Reading a binder for the YdhG-like domain-containing protein, change by change

The target is the YdhG-like domain-containing protein from Bacteroidota.

Target sequence: MQNVKFQSVAEFLAFLPPDELEVVEFLRQLIYDCIPDVSEKLAYNVPYFKRHKNICFIWPASVLWGKQKTYEGVRMGFTSGHLLTDETGYLNMDGRKFVGWRDFTSIEAIDVELLQAFIYEAVVIDEELTRKRK

Starting design, which serves as the first baseline: MPNERFWRFIQEFDAIVYERRGLSRRRRRRLIERVTRRTRRRASPAQQRIIRQLERVYLRILNRQ

Folding the sequences together gives this model.
């Protein structure tokens, strides 16, 4: 279990080693660029990004929930990954029903345009699902 | 392409699909296709891929209505 519970996104960022911080800040900026009205809050000690519902999260390997993590770098996850169009299999689901994710050890490893496309599609799906409940 | 353009693109599609009344599905499809074509003309090849993906998503939403 992580010994420190962050009180804010700023505290979370201050905790990170430099290589993870670089990737996290890039991903955060990318999300804000795509979704100007997004809400960012901590859940499970990491940032989650919400409009009507949670859309995506950023999870650096150094921030633990429970026991040891089995990945390196920074995980970018989509809470409704099962609904995204992923023709190349860029996202992993590893038997998960809903969440799809990709791990990055550097900014250079990010397919920025594909990730932007996933972020925008997730926004559109969030809006569609909300409107179906009206 | 600045994020404002993609966001405006999404807002325009939302209006076509959800807000404008009295339009047939065929008319809504044509409007989506027209907006897509207009937006692609000044976009890089990579940005055009994102725009085409968004068009496909909205056309699927129309088919489910």
């Amino acid at each position: 279990m992580q010994n420190v519970k962050f009180q804010s996104v700023a505290e979370f960022l201050a905790f990170l080693p430099p290589d993870e911080l670089e990737v996290v800040e890039f991903l955060r900026q990318l999300i804000y660029d795509c979704i100007p009205d997004v809400s960012e809050k901590l859940a499970y000690n990491v940032p989650y990004f919400k409009r009507h519902k949670n859309i995506c999260f950023i999870w650096p390997a150094s921030v633990l929930w429970g026991k040891q993590k089995t990945y390196e770098g920074v995980r970018m996850g989509f809470t409704s990954g099962h609904l995204l169009t992923d023709e190349t299999g860029y996202l992993n689901m590893d038997g998960r029903k809903f969440v799809g994710w990709r791990d990055f050890t550097s900014i250079e490893a990010i397919d920025v345009e594909l990730l932007q496309a996933f972020i925008y599609e997730a926004v559109v799906i969030d809006e569609e699902l909300t409107r179906k409940r009206k | 392409m600045p994020n404002e353009r993609f966001w405006r693109f999404i807002q325009e599609f939302d209006a076509i699909v959800y807000e404008r009344r009295g339009l047939s599905r065929r008319r809504r499809r044509r409007l989506i296709e027209r907006v897509t074509r207009r937006t692609r003309r000044r976009a890089s090849p990579a940005q055009q891929r994102i725009i085409r993906q968004l068009e496909r998503v909205y056309l699927r939403i129309l088919n489910r209505q």

Every structure here, and every verdict on binding, is computed from a modeled interface rather than measured in a laboratory.

1. Binder residue Asn3 sits in the loop before the first helix. What happens if N3D swaps its neutral amide for a negatively charged acid? Result: predicted binding is reduced, and the baseline stays as it is. In the baseline, the Asn3 side chain hydrogen-bonds to the backbone of the target's Asp33 and rests against that residue. Asp3 has only slight contact with the target's Asp33 and Tyr120. A likely reason is repulsion between two negative charges, Asp3 and Asp33.

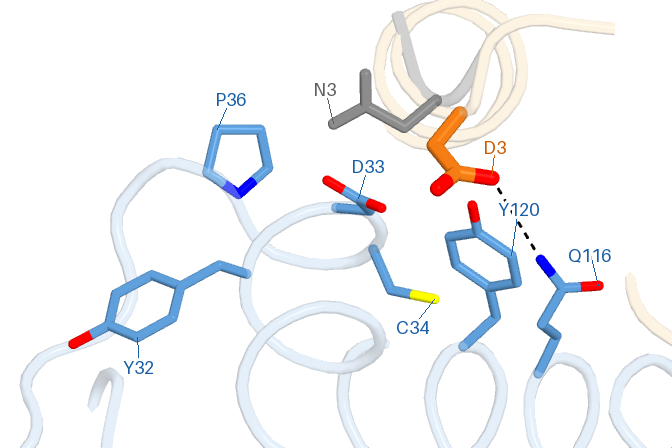
Close-up of N3D near the target's Asp33, Pro36 and Tyr120, with the old side chain in gray, the new one in orange and the target's residues in blue. The close-ups each come from a single predicted structure, whose polar contacts are dashed; the description keeps to bonds found in a majority of the models.

2. Ile50 lies in the binder's third helix. Does I50K, which puts a long, charged side chain there, suit the target? Result: the change is expected to hurt, and by a large margin; the baseline is kept. Ile50 nestles against the target's Gln116, Ala117 and Tyr120. With Lys50 the model finds no placement it trusts, so no replacement contacts can be read. Probably a charged group is a poor substitute for a greasy one beside Ala117 and Tyr120.

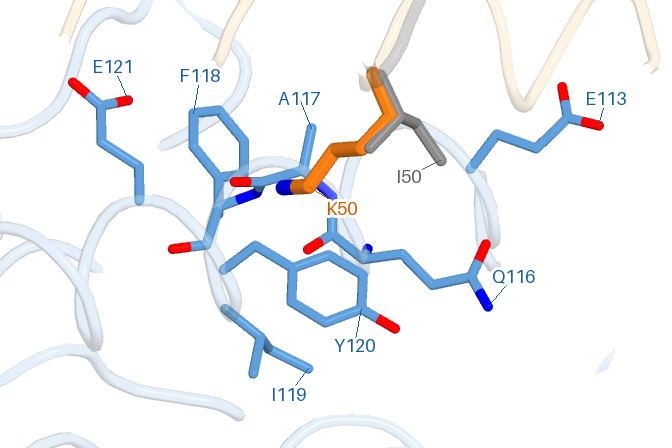
Close-up of I50K, with the variant laid onto the earlier design's pose, near the target's Gln116, Ala117 and Tyr120.

3. Back at loop position 3, what if the new side chain is long and positive, as in N3R? Result: predicted binding is essentially unchanged, so the baseline is not replaced. Asn3's hydrogen bond to the backbone of the target's Asp33 gives way to a salt bridge between Arg3 and Asp33, and contact with that residue continues. Elsewhere, the binder's Arg49 gains a salt bridge with the target's Glu113. Opposite charges suit this spot, but perhaps the new pairing only makes up for the lost hydrogen bond.

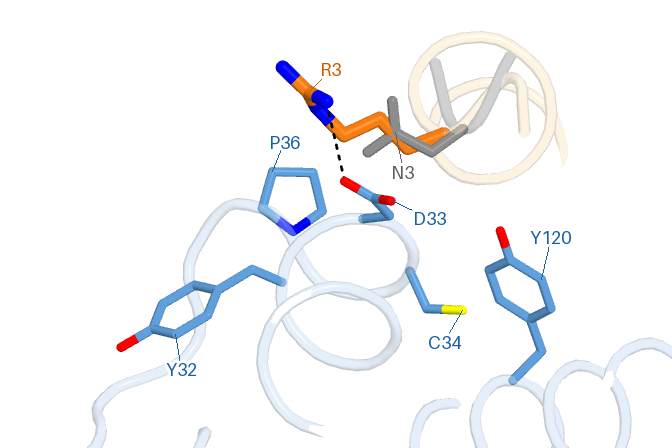
Close-up of N3R near the target's Asp33, Pro36 and Tyr120.

4. Two changes now arrive together, D14E/I61L: one in the first helix, one in the third. Both are conservative, the first keeping its charge and the second its greasy character. Do they pass unnoticed? Result: predicted binding is strongly reduced, and the baseline stands. Asp14 sits close to the target's Glu127, a pairing of like charges, while Ile61 packs against the target's Glu128. The variant's pose is too uncertain to show what either new side chain does. The contacts don't explain the size of the drop, and the pair can't be separated here.

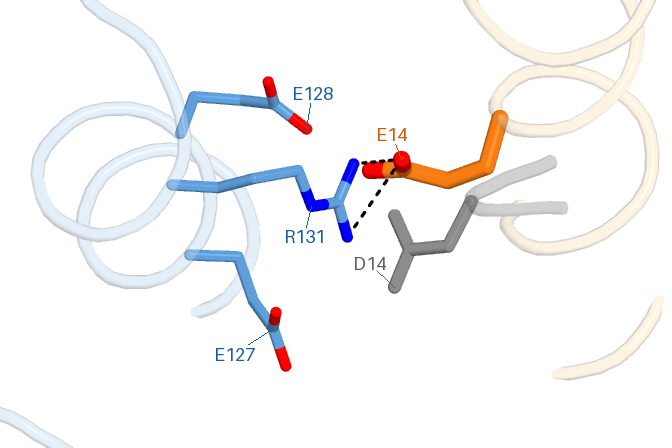
Close-up of D14E near the target's Glu127, Glu128 and Arg131.

5. What does the baseline make of N3R/I50L, which joins the loop arginine to a swap of one greasy side chain for another in the third helix? Result: a large loss is predicted, and the baseline remains. Asn3 had held the target's Asp33, and Ile50 had covered Gln116, Ala117 and Tyr120; the variant has no dependable pose to compare. Since N3R alone left the prediction level, suspicion falls on I50L or on the combination. Leucine is as greasy as isoleucine, so polarity is not the answer; a difference in side-chain shape may be.

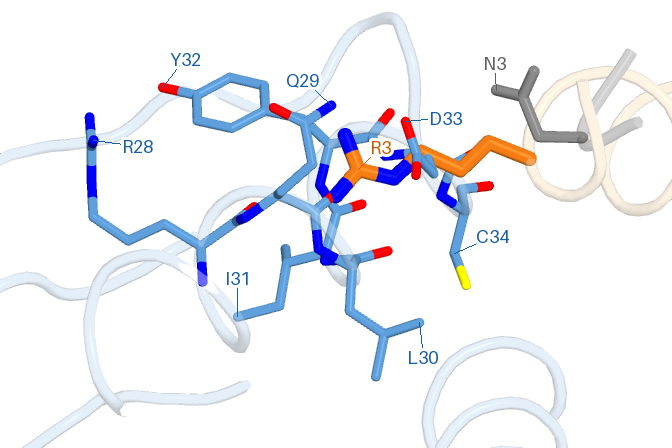
Close-up of N3R, with the variant laid onto the earlier design's pose, near the target's Gln29, Asp33 and Cys34.

6. In F6L/R56K, a first-helix aromatic becomes a smaller greasy residue, and a third-helix arginine becomes a lysine. Is the baseline better off? Result: predicted binding is improved, and this design becomes the new baseline. Leu6 still packs on the target's Tyr120, as Phe6 did. Arg56 had little contact with the target's Glu87, and Lys56 has no lasting contact at all. The visible gain is elsewhere: the binder's Arg49 now packs on the target's Glu113 and forms a salt bridge with it. That opposite-charge pairing may contribute, but the two changes share the credit.

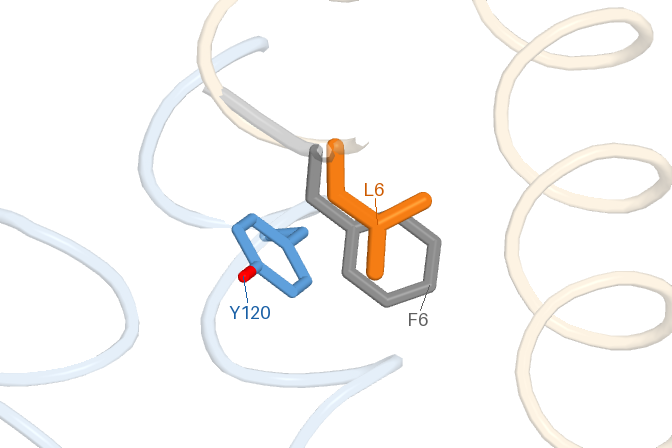
Close-up of F6L near the target's Tyr120.

7. Position 53, in the third helix, holds a glutamine. Would a large aromatic ring, Q53Y, do more there? Result: the change is expected to help, and it is carried into the new baseline. Gln53 touched and hydrogen-bonded only the target's Thr85. Tyr53 packs on Thr85, Ala117 and Glu121, and hydrogen-bonds to Glu121. The binder's Met1 also gains a backbone hydrogen bond to the target's Asp33, while Ile50 trades Ala117 for Gln116. The bigger side chain probably helps by covering more of the target.

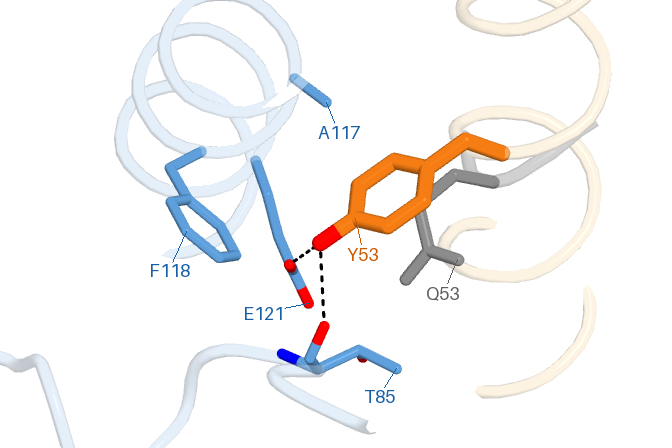
Close-up of Q53Y near the target's Thr85, Ala117 and Glu121.

8. One residue along the same helix, can Leu54 be trimmed to a smaller greasy side chain with L54V? Result: predicted binding falls sharply, and the baseline is retained. Leu54 packs on the target's Tyr120; for Val54 the model offers no pose worth reading. Valine is smaller and may fill the space beside Tyr120 less well, although the contacts alone don't account for so large a drop.

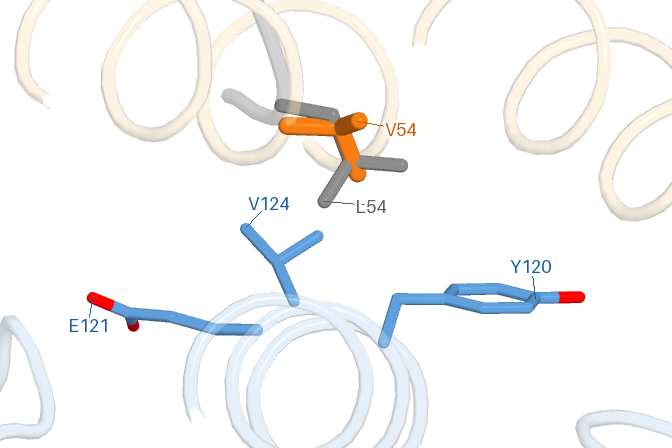
Close-up of L54V near the target's Tyr120, Glu121 and Val124.

9. Position 53 comes up again, now as tyrosine. Does Y53R, trading the ring for a positive charge, gain or lose? Result: predicted binding is improved again, and Arg53 joins the baseline. Tyr53 had packed on the target's Thr85, Ala117 and Glu121 and hydrogen-bonded to Glu121. Arg53 keeps the packing on Ala117, its side chain hydrogen-bonds to the backbone of Thr85, and it forms a salt bridge with Glu121. Opposite charges are the likely advantage. Nearby, the binder's Ile10 gains the target's Val124, and Ile50 returns to Ala117 while giving up Gln116 and Tyr120.

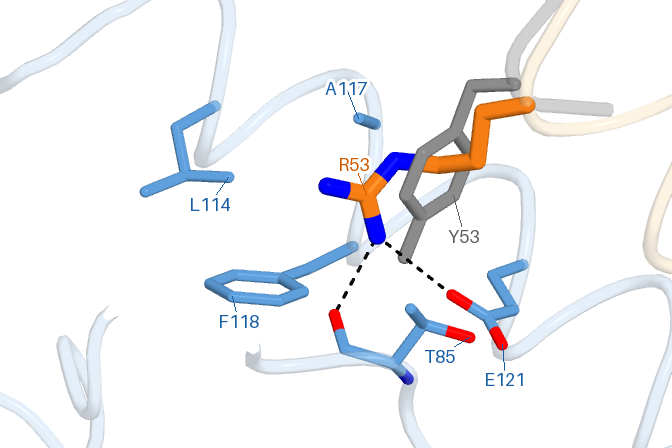
Close-up of Y53R near the target's Thr85, Ala117 and Glu121.

10. Tyr18 sits in the first helix. Does its hydroxyl matter, or will the bare ring of Y18F do? Result: the change is expected to hurt, so the baseline keeps its tyrosine. Tyr18 packs on the target's Arg131. Phe18 touches more, reaching Glu127 and Glu128 as well, yet the design ranks lower. Perhaps a purely greasy ring is ill suited to such charged neighbors. The binder's Trp7 also loses the target's Asp37, and Ile10 loses Val124, while Ile50 gains Tyr120.

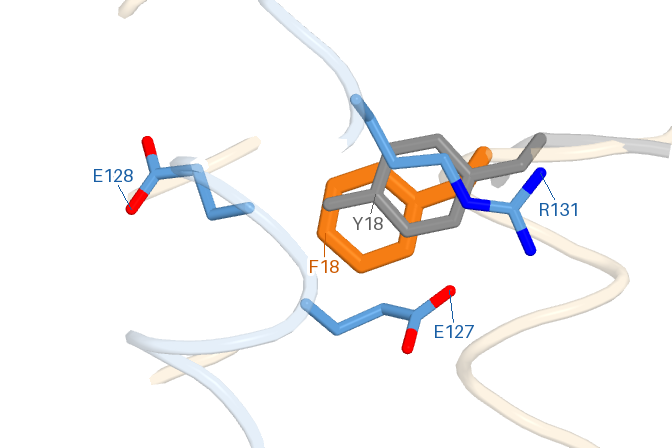
Close-up of Y18F near the target's Glu127, Glu128 and Arg131.

11. Also in the first helix, how much does Ile10 depend on its full size when I10V shortens it? Result: predicted binding is unchanged, and the baseline carries on as before. Ile10 packs on the target's Tyr120 and Val124, whereas Val10 makes only light contact with Tyr120 and Val123. Both side chains are greasy, which may be why the smaller one is tolerated despite its thinner contact.

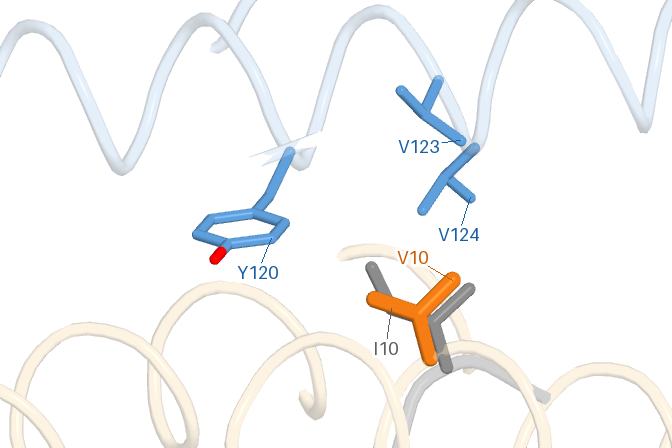
Close-up of I10V near the target's Tyr120, Val123 and Val124.

12. What if Y18F is paired with a return to tyrosine at position 53, as Y18F/R53Y? Result: a large reduction is predicted, and the baseline holds. Phe18 again spreads from the target's Arg131 onto Glu127 and Glu128. Tyr53 packs on Ala117 and Glu121 and hydrogen-bonds to Glu121, but Arg53's salt bridge there is gone, as is its hydrogen bond to Thr85. The binder's Ala46 also loses the target's Glu113. The loss of opposite-charge pairing probably adds to the cost already seen for Y18F alone.

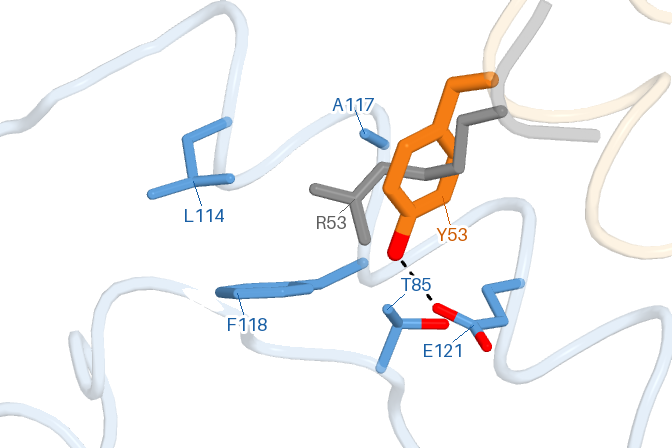
Close-up of R53Y near the target's Thr85, Ala117 and Glu121.

13. Two changes already met singly now come together, N3D/Y18F. How does the baseline respond? Result: predicted binding is greatly reduced, and neither change is kept. Position 3 keeps its backbone-to-backbone hydrogen bond with the target's Asp33, while Phe18 once more packs on Glu127, Glu128 and Arg131. Elsewhere, the binder's Ile10 loses Val124, Ala46 loses Glu113, and Ile50 exchanges Ala117 for Gln116 and Tyr120. Negative charge beside Asp33 may again be unfavorable, with Phe18 adding its own penalty, but the shares can't be divided.

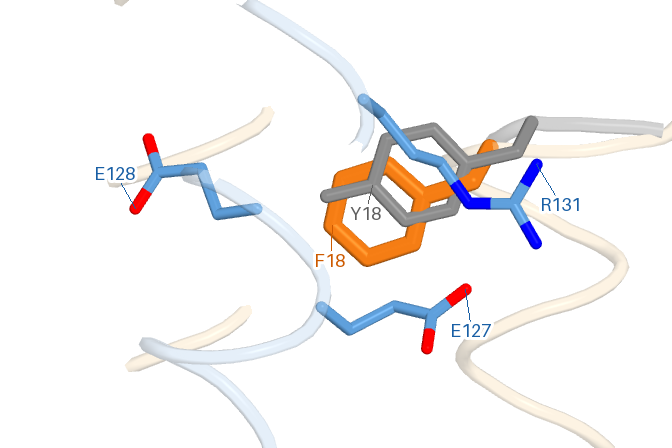
Close-up of Y18F near the target's Glu127, Glu128 and Arg131.

14. Ile61, toward the end of the third helix, faces a single change, I61R. With an acidic target residue nearby, is a positive charge welcome? Result: the change is expected to hurt badly, and the baseline keeps Ile61. That isoleucine packs on the target's Glu128. An arginine could in principle pair with Glu128, but the model reaches no reliable pose, so no such bond can be claimed. The contacts leave the result unexplained; the larger, polar side chain may simply fit poorly.

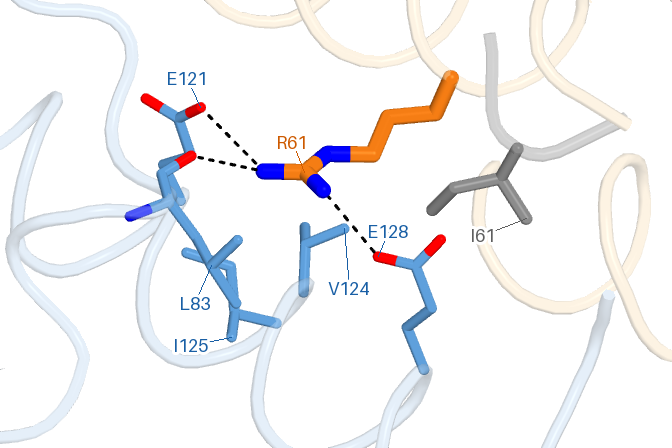
Close-up of I61R near the target's Glu121, Val124 and Glu128.

15. Position 6 is leucine in the baseline. What does L6F, restoring the original aromatic, do on its own? Result: predicted binding is reduced, and Leu6 stays. Both side chains pack on the target's Tyr120, and the phenylalanine version even gains a hydrogen bond between the binder's Asn3 and Tyr120. The listed contacts therefore don't explain the loss. It does suggest that Leu6 had a share in the earlier gain made alongside R56K.

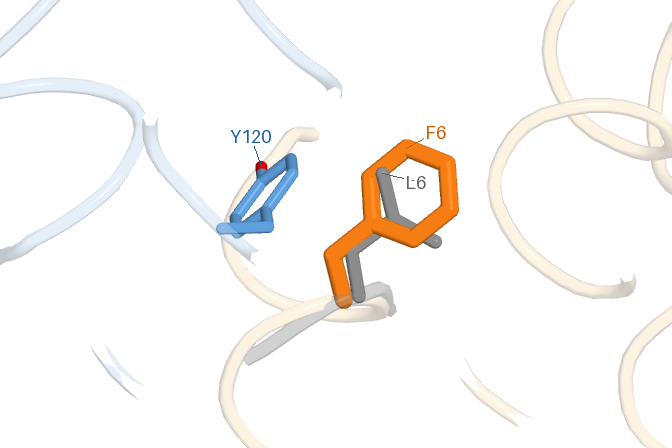
Close-up of L6F near the target's Tyr120.

16. Finally, N3F/R60Q places an aromatic ring in the loop and removes a positive charge from the third helix. Does the baseline benefit? Result: the pair is expected to hurt, and the baseline is unchanged. Asn3's backbone-to-backbone hydrogen bond with the target's Asp33 is replaced by packing of Phe3 on that residue. Arg60 had hydrogen-bonded to the target's Thr85, and Gln60 finds no lasting partner. Lost polar contacts are a plausible cause, but the two changes can't be told apart.

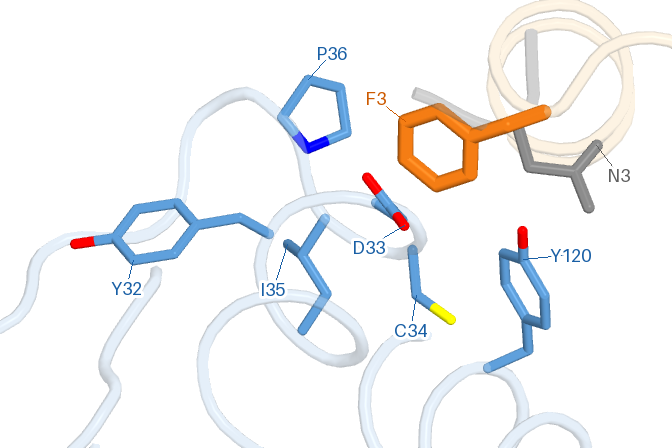
Close-up of N3F near the target's Asp33, Pro36 and Tyr120.

The best design overall is therefore the baseline reached with Y53R. It differs from the start by F6L, R56K and Q53R, and its predicted binding is far better than the starting design's.

Final design: MPNERLWRFIQEFDAIVYERRGLSRRRRRRLIERVTRRTRRRASPAQQRIIRRLEKVYLRILNRQ

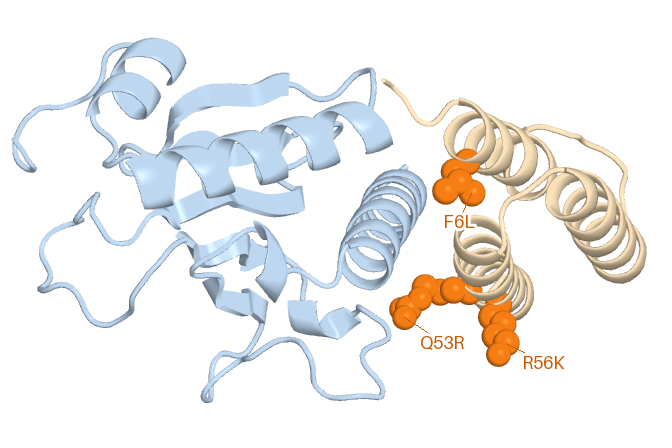
The whole final complex, with the target in pale blue, the binder in pale orange and the side chains that differ from the start as orange spheres.

What this target wants from a binder

The predictions favor a greasy core on the third helix, flanked by well-placed charges. At position 50, isoleucine is preferred: lysine is strongly disfavored, and leucine did badly, though only tested alongside N3R. Leucine at 54 is favored over valine. Isoleucine at 61 is favored over arginine, while leucine there was tried only with D14E. On the first helix, leucine beats phenylalanine at 6, tyrosine beats phenylalanine at 18, and position 10 accepts isoleucine or valine. Trp7, which packs on the target's Ile35, Pro36, Asp37, Arg51 and Val123, was never changed, so its importance is untested.

Position 53 teaches most clearly: arginine is favored over tyrosine, and tyrosine over glutamine, beside the target's Glu121. Arg49 with Glu113, Arg64 with Glu128, and Glu19 with Arg131 follow the same opposite-charge logic, though none was tested directly. Near Asp33, position 3 tolerates asparagine or arginine, and aspartate is best avoided. A positive charge is no cure-all, however: the predictions disfavor it at 50 and 61, even with acidic residues close by.